# Substitutions in a minibinder against a bacterial luciferase family protein

The binder covers a largely hydrophobic surface of a bacterial luciferase family protein, formed by an exposed β-strand, its flanking loops and a neighboring helix. All structures and binding effects described here are computed predictions, not measurements.

Target sequence: MEMTTHHGFQTMFHEGRLTLGIFAPIEAYEGSIPTMRDHLARIWRAERLGFAALWVRDVPLYDPSFGDVGQIYDPWVYLGYVARHTRRIALATGSIVLPLRHPLHVAKAAASIDQLSSGRLVLGVASGDRAVEFPAFGLSPEGRGDRFRDSFNLLHRVWKESFPEIDSPFGLLHQVDLLPKQLQAPCRFS

Starting binder, 66 residues: VRVLRVDRYLARLRDEAPAFRGGAAVSADSPPPPSPDLRRLRRMLEELAELFGDRSQVVVADYDDA

Structure prediction before any mutation:
């Protein structure tokens, strides 16, 4: 897949000029629940103003010591919601923490959002900087670099190949295929 | 990409046009006025700050850094 032909990538990375994206949430939270007040109107306003991308975070657990907004929705669920209600804006993740979950789930979710949004997903991935989350998911933060690399390579293979034969640390793919394939979702690191 | 608060990026855009700070005294060989893209970006940020607060976060993407 050529990253330069992807609609979301071309929207964000326009030759000869800078583009702006906005990080969701774009409103203050109160308590443990995002308010969502006027949320679609604000997203539509950002799209009309010419923002090139809506960026979402992957924050599976609230960590008050980290100083973030842990009450945000799951990125895949939110991306499905917002993809339905937007037309042109790129939908970007900044960033999915690959080592925290099985890469086949990431591969399936990303390809699904990319298809449902007609090629607007720009997938950002990272190895994770919130060490406290790893024990909560039954994992060690040690070795996350290796898990990240192995996950990243598996994602590329299952998106690109038909019925791939893969024996990886995450399991064996034999006589199965991951569908749908992405239209094209560039994988970029911060 | 770079992630910045709206208020900080607006201040950065103001500072990155220093040729206009000295007034007309530098106009004889001064750089041209801010590009239409810079004016557009500034307007977009000002509207975002008005709607969502100036602590909102923006992501700046440059094709050359992709």
């Amino acid at each position: 897949m050529e990253m330069t032909t992807h609609h979301g990538f071309q929207t964000m990375f326009h030759e000869g000029r800078l583009t702006l994206g906005i990080f969701a949430p774009i409103e203050a939270y109160e308590g443990s629940i995002p308010t969502m007040r006027d949320h679609l109107a604000r997203i539509w306003r950002a799209e009309r103003l010419g923002f090139a991308a809506l960026w979402v975070r992957d924050v599976p657990l609230y960590d008050p010591s980290f100083g973030d907004v842990g009450q945000i929705y799951d990125p895949w669920v939110y991306l499905g919601y917002v993809a339905r209600h937007t037309r042109r804006i790129a939908l970007a993740t900044g960033s999915i923490v690959l080592p925290l979950r099985h890469p086949l789930h990431v591969a399936k979710a990303a390809a699904s959002i990319d298809q449902l949004s007609s090629g607007r997903l720009v997938l950002g991935v990272a190895s994770g900087d919130r060490a406290v989350e790893f024990p909560a998911f039954g994992l060690s933060p040690e070795g996350r670099g290796d898990r990240f690399r192995d996950s990243f390579n598996l994602l590329h293979r299952v998106w690109k190949e038909s019925f791939p034969e893969i024996d990886s640390p995450f399991g064996l793919l034999h006589q199965v295929d991951l569908l749908p394939k992405q239209l094209q979702a560039p994988c970029r690191f911060s | 990409v770079r992630v910045l608060r709206v208020d900080r990026y607006l201040a950065r855009l103001r500072d990155e046009a220093p040729a206009f700070r000295g007034g007309a005294a530098v106009s004889a060989d001064s750089p041209p006025p801010p590009s239409p893209d810079l004016r557009r970006l500034r307007r977009m940020l000002e509207e975002l700050a008005e709607l969502f607060g100036d602590r909102s976060q923006v992501v700046v993407a440059d094709y050359d850094d992709a």

The binder's second strand pairs with target Thr19–Phe23, while its second helix lies across target Leu18, Leu20, Ile22 and Phe51. Each variant is compared with the parent, the best design up to that point. Substituted positions always belong to the binder.

## Serine in place of Asp62

This variant is predicted to bind better than the parent. The loop aspartate rests against target Leu18, whereas serine only grazes target Phe13, Arg17 and Leu18. Removing a charge from beside a hydrophobic residue may help. Ser62 is carried forward.

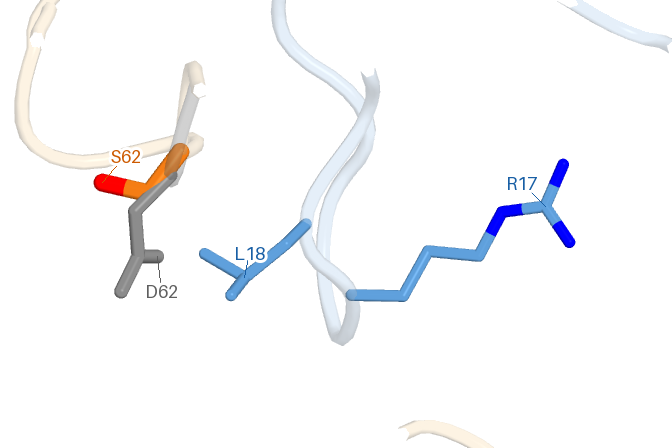
Serine in place of Asp62 near target Arg17 and Leu18, with the old side chain gray, the new one orange and target residues blue. In every panel, a dashed line is a polar contact in that particular model; the discussion ignores those that don't recur across predictions.

## Serine in place of Tyr63

This substitution shifts predicted binding unfavorably. The loop tyrosine lies against target His14 and Glu15, while serine makes only a backbone hydrogen bond to His14, probably too little to replace the ring's packing. Tyr63 stays.

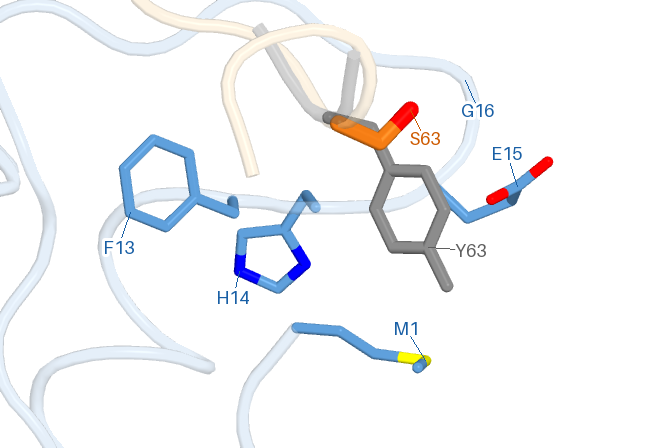
Serine in place of Tyr63 near target His14 and Glu15.

## Valine in place of Phe52

Relative to the parent, predicted binding improves. The loop phenylalanine contacts target Ile22, Ile26 and Arg42, and valine retains only Ile26. However, binder Asp37 now reaches target Arg17 and Leu18, and binder Leu45 meets target Phe51, suggesting that the smaller residue lets the helix settle. Val52 is kept.

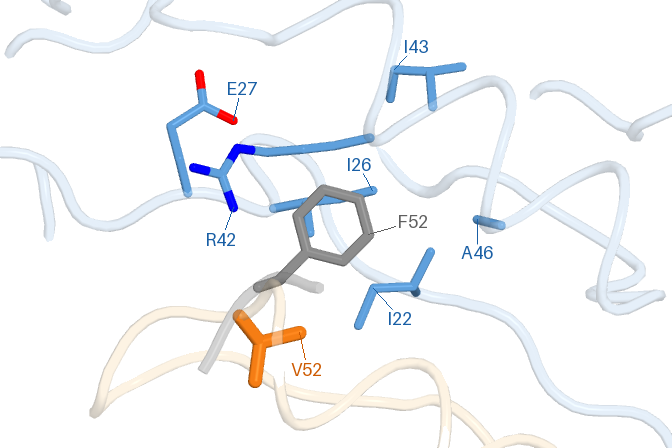
Valine in place of Phe52 near target Ile22, Ile26 and Arg42.

## Tyrosine in place of Ser56

This change would probably compromise binding. The loop serine hydrogen-bonds to the backbone of target Ile26; tyrosine bonds to that of Phe23 instead and packs against Phe23 and Pro25. Binder Asp37 and Leu45 lose their newly gained contacts, so the ring may displace the helix. Ser56 stays.

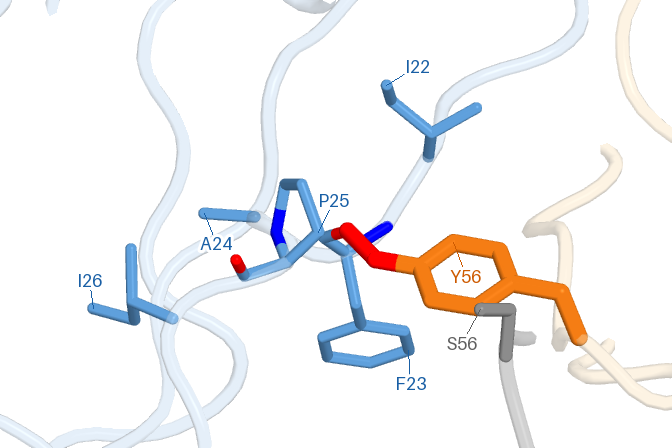
Tyrosine in place of Ser56 near target Phe23, Pro25 and Ile26.

## Leucine in place of Met44

Taken on its own, this substitution is predicted to disfavor binding strongly. The helical methionine fits against target Leu20, Gly50 and Phe51, possibly because its flexible, unbranched chain suits the space. With leucine, no reliable complex emerges. Met44 stays.

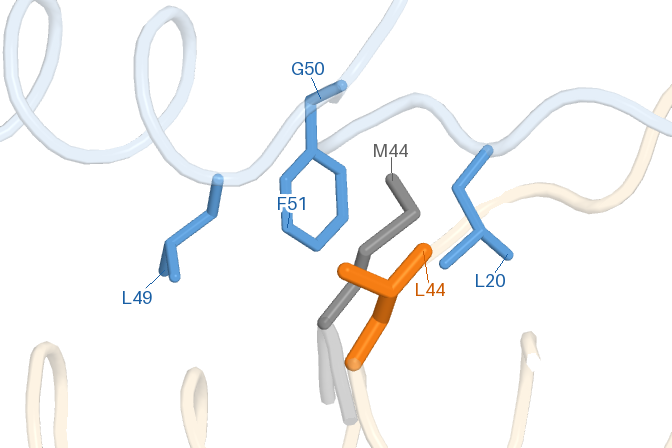
Leucine in place of Met44 near target Leu20, Gly50 and Phe51.

## Histidine in place of Asp37, glycine in place of Arg40, lysine in place of Val60

This variant is predicted to bind far worse than the parent. Helical Asp37 and Arg40 both hydrogen-bond to the backbone of target Leu18, and Val60, on the strand, packs against that residue. The variant cannot be placed with confidence. Glycine may weaken the helix and lysine may bring charge into a hydrophobic contact, but the effects are inseparable. None is kept.

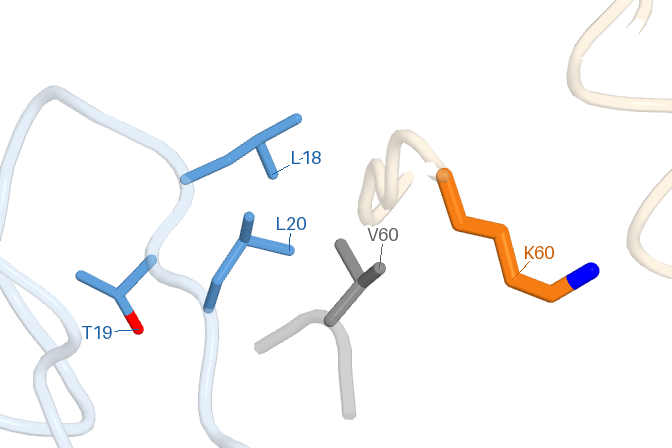
Lysine in place of Val60 near target Leu18, Thr19 and Leu20, with the variant superimposed on the parent's pose.

## Asparagine in place of Asp37, tyrosine in place of Leu51, isoleucine in place of Val60

Together, these substitutions shift predicted binding unfavorably. Asn37 keeps the hydrogen bond to target Leu18 but leaves Arg17, helical Tyr51 adds a hydrogen bond to target Arg45, and Ile60 still touches Leu18. Binder Met44 and Leu45 lose target Leu20, and binder Glu47 loses its salt bridge to Arg45. No single substitution can be blamed, and the parent stands.

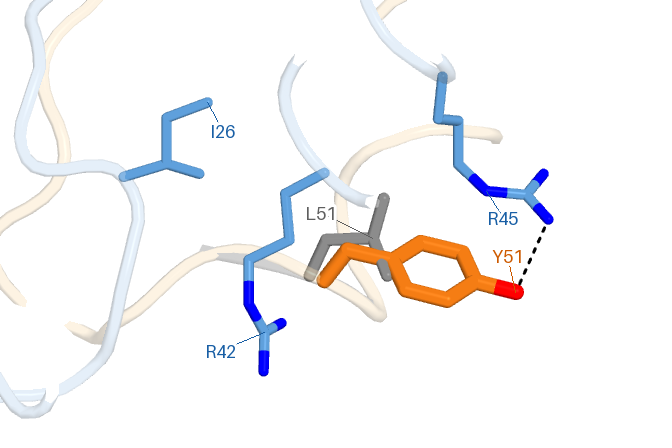
Tyrosine in place of Leu51 near target Arg42 and Arg45.

## Glutamine in place of Val58

Predicted binding deteriorates sharply. The strand valine packs against target Ile22, whereas glutamine contacts target Phe23 and hydrogen-bonds to Arg57. The binder shifts, breaking the hydrogen bonds from its Asp37 and Arg40 to target Leu18. A longer, polar side chain seems ill suited here, and Val58 stays.

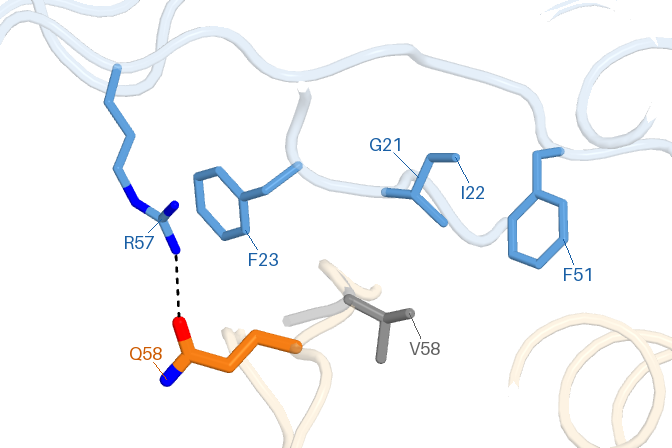
Glutamine in place of Val58 near target Ile22, Phe23 and Arg57.

## Phenylalanine in place of Val58

This change would probably compromise binding severely. Despite its size, phenylalanine only brushes target Gly21 and Ile22, and binder Leu51 and Ser56 lose their hydrogen bonds to the target. Together with the glutamine result, this suggests a need for a compact hydrophobic residue. Val58 again stays.

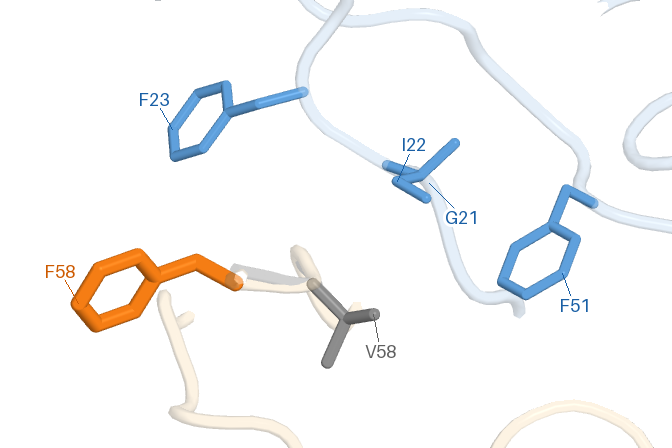
Phenylalanine in place of Val58 near target Gly21 and Ile22.

## Alanine in place of Val60

Alone, this substitution is predicted to disfavor binding strongly. Alanine still touches target Leu18, but binder Asp37 loses target Arg17 and Leu18, and binder Leu45 loses target Phe51. Valine's branched side chain may support both the strand and the adjacent packing. Val60 stays.

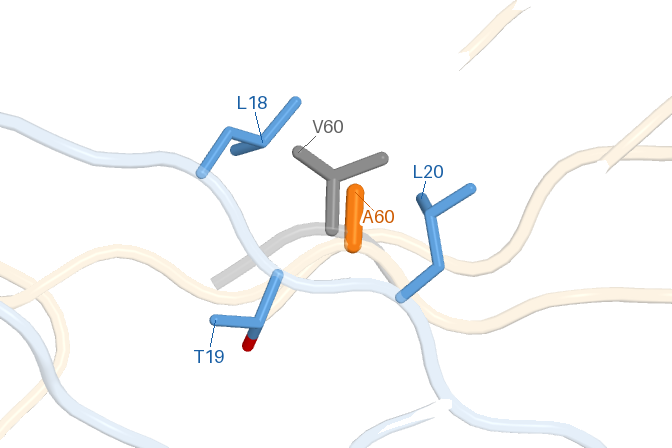
Alanine in place of Val60 near target Leu18 and Leu20.

## Alanine in place of Leu45

This variant is predicted to perform far worse than the parent. The helical leucine covers target Leu20 and Phe51, and alanine yields no dependable binding arrangement, plausibly because it leaves a cavity in the hydrophobic center. Leu45 stays.

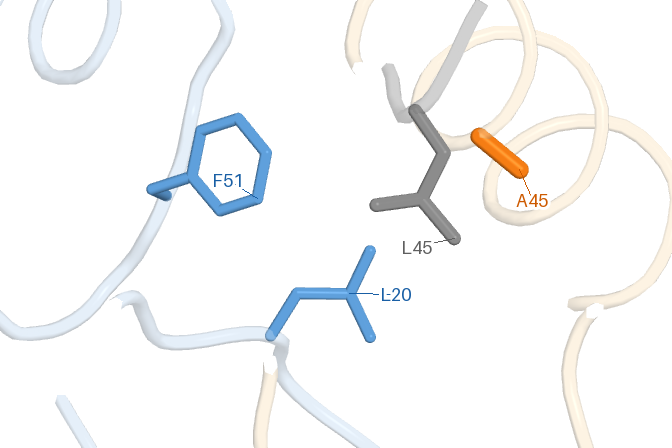
Alanine in place of Leu45 near target Leu20 and Phe51.

## Tryptophan in place of Leu41

This substitution shifts predicted binding very unfavorably. Tryptophan keeps the helical leucine's contacts with target Leu18 and Leu20 and adds Thr19. Yet binder Asp37 loses its contacts and binder Val1 leaves target Phe13, consistent with crowding by the large ring. Leu41 stays.

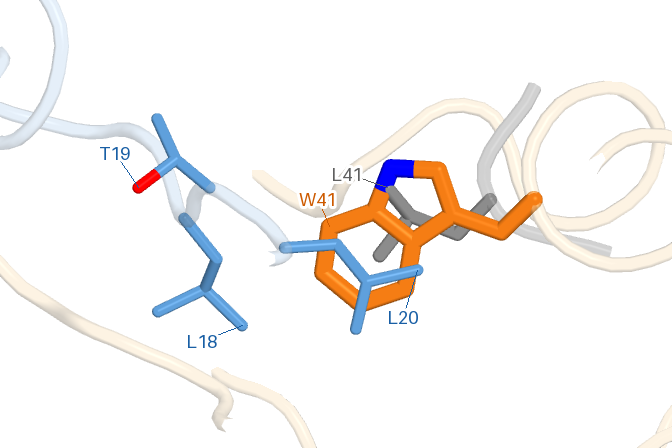
Tryptophan in place of Leu41 near target Leu18, Thr19 and Leu20.

## Tryptophan in place of Arg40

Modelled binding deteriorates greatly. Arginine hydrogen-bonds to the backbone of target Leu18, although it sits near the like-charged target Arg17. Tryptophan removes that charge but gives no credible pose, leaving the cause uncertain. Arg40 stays.

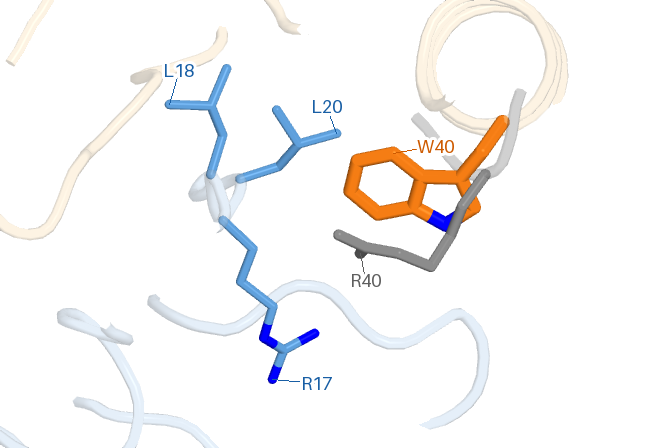
Tryptophan in place of Arg40 near target Arg17 and Leu18.

## Asparagine in place of Asp37, tyrosine in place of Leu51, histidine in place of Ala61

Made together, these changes would probably improve binding. Asn37 preserves the aspartate's contacts, and Tyr51 again hydrogen-bonds to target Arg45. On the strand, His61 retains alanine's contact with target Phe13 and backbone pairing with Thr19. It adds packing against target Met12, Thr19, Leu20 and Trp55, and hydrogen bonds to Thr19 and Trp55. The gain comes despite the loss of binder Arg40's hydrogen bond and binder Glu47's salt bridge.

The earlier variant with Asn37 and Tyr51 has Ile60 and lacks His61, so histidine may help, isoleucine may hurt, or both. All three substitutions are carried forward.

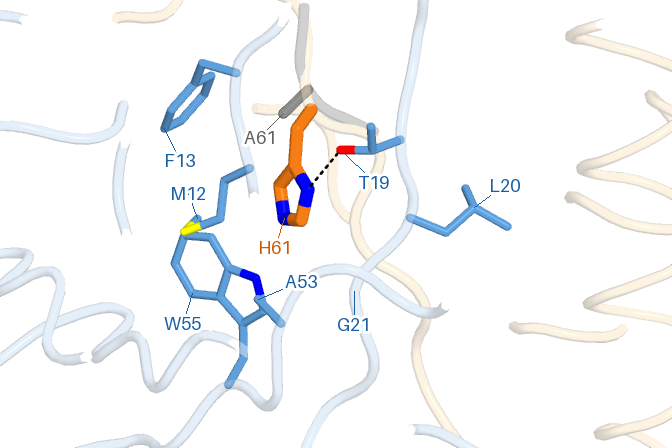
Histidine in place of Ala61 near target Met12, Phe13, Thr19 and Trp55.

## Methionine in place of Ala66

On its own, this substitution appears to favor binding in the model. Both residues, at the binder's C-terminus, contact target Phe9 and Phe13, but the longer methionine probably covers these rings more fully. Met66 is kept.

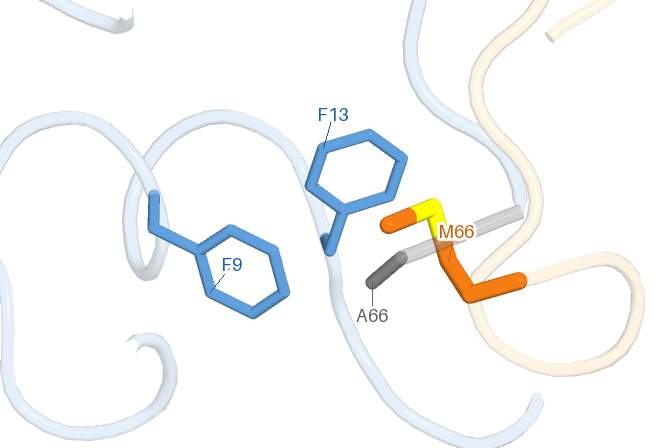
Methionine in place of Ala66 near target Phe9 and Phe13.

## Methionine in place of Ser62

This variant is predicted to bind worse than the parent. Serine makes only glancing contact with target Phe13 and Leu18, while methionine packs against Leu18. Since aspartate also packs there and fares worse than serine, this loop position may simply prefer a small residue. Ser62 stays.

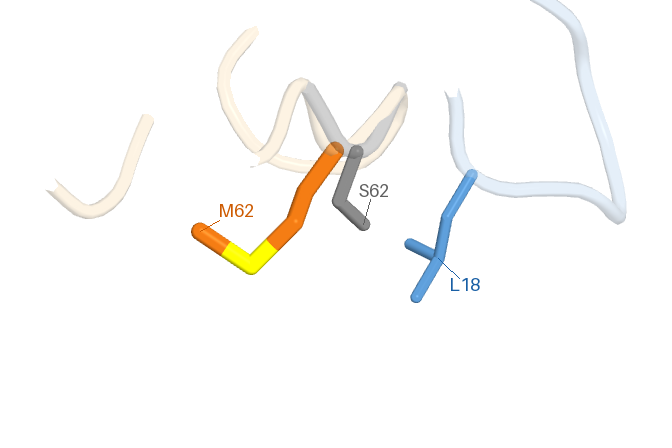
Methionine in place of Ser62 near target Leu18.

## The resulting design

The best design carries Asn37, Tyr51, Val52, His61, Ser62 and Met66. Its interface is confidently modelled, and it is predicted to bind far better than the starting binder.

Final sequence: VRVLRVDRYLARLRDEAPAFRGGAAVSADSPPPPSPNLRRLRRMLEELAEYVGDRSQVVVHSYDDM

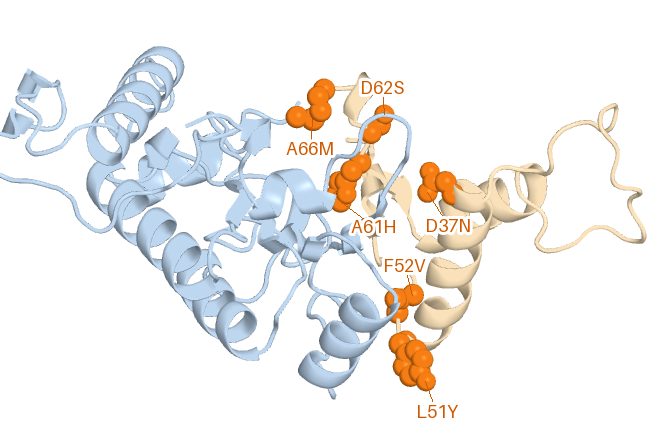
The final complex, with the target pale blue, the binder pale orange and side chains that differ from the start as orange spheres.

## What the target wants from a binder

The predictions favor a strand paired with target Thr19–Phe23, beside closely fitted hydrophobic residues over target Leu18, Leu20, Ile22 and Phe51. Binder Leu41, Met44, Leu45, Val58 and Val60 carry this center, and every tested change to their size, shape or polarity is strongly unfavorable when made alone.

Around it, the predictions favor small residues at binder positions 52, 56 and 62, tyrosine at 63, and a longer hydrophobic side chain at 66 against target Phe9 and Phe13. Asn37, Tyr51 and His61 offer hydrogen bonding and packing, though they are supported only as a set. Large aromatics at 40, 41, 56 and 58 are best avoided, as is alanine at 45 or 60. An added local contact is often a poor trade when the rest of the interface loosens.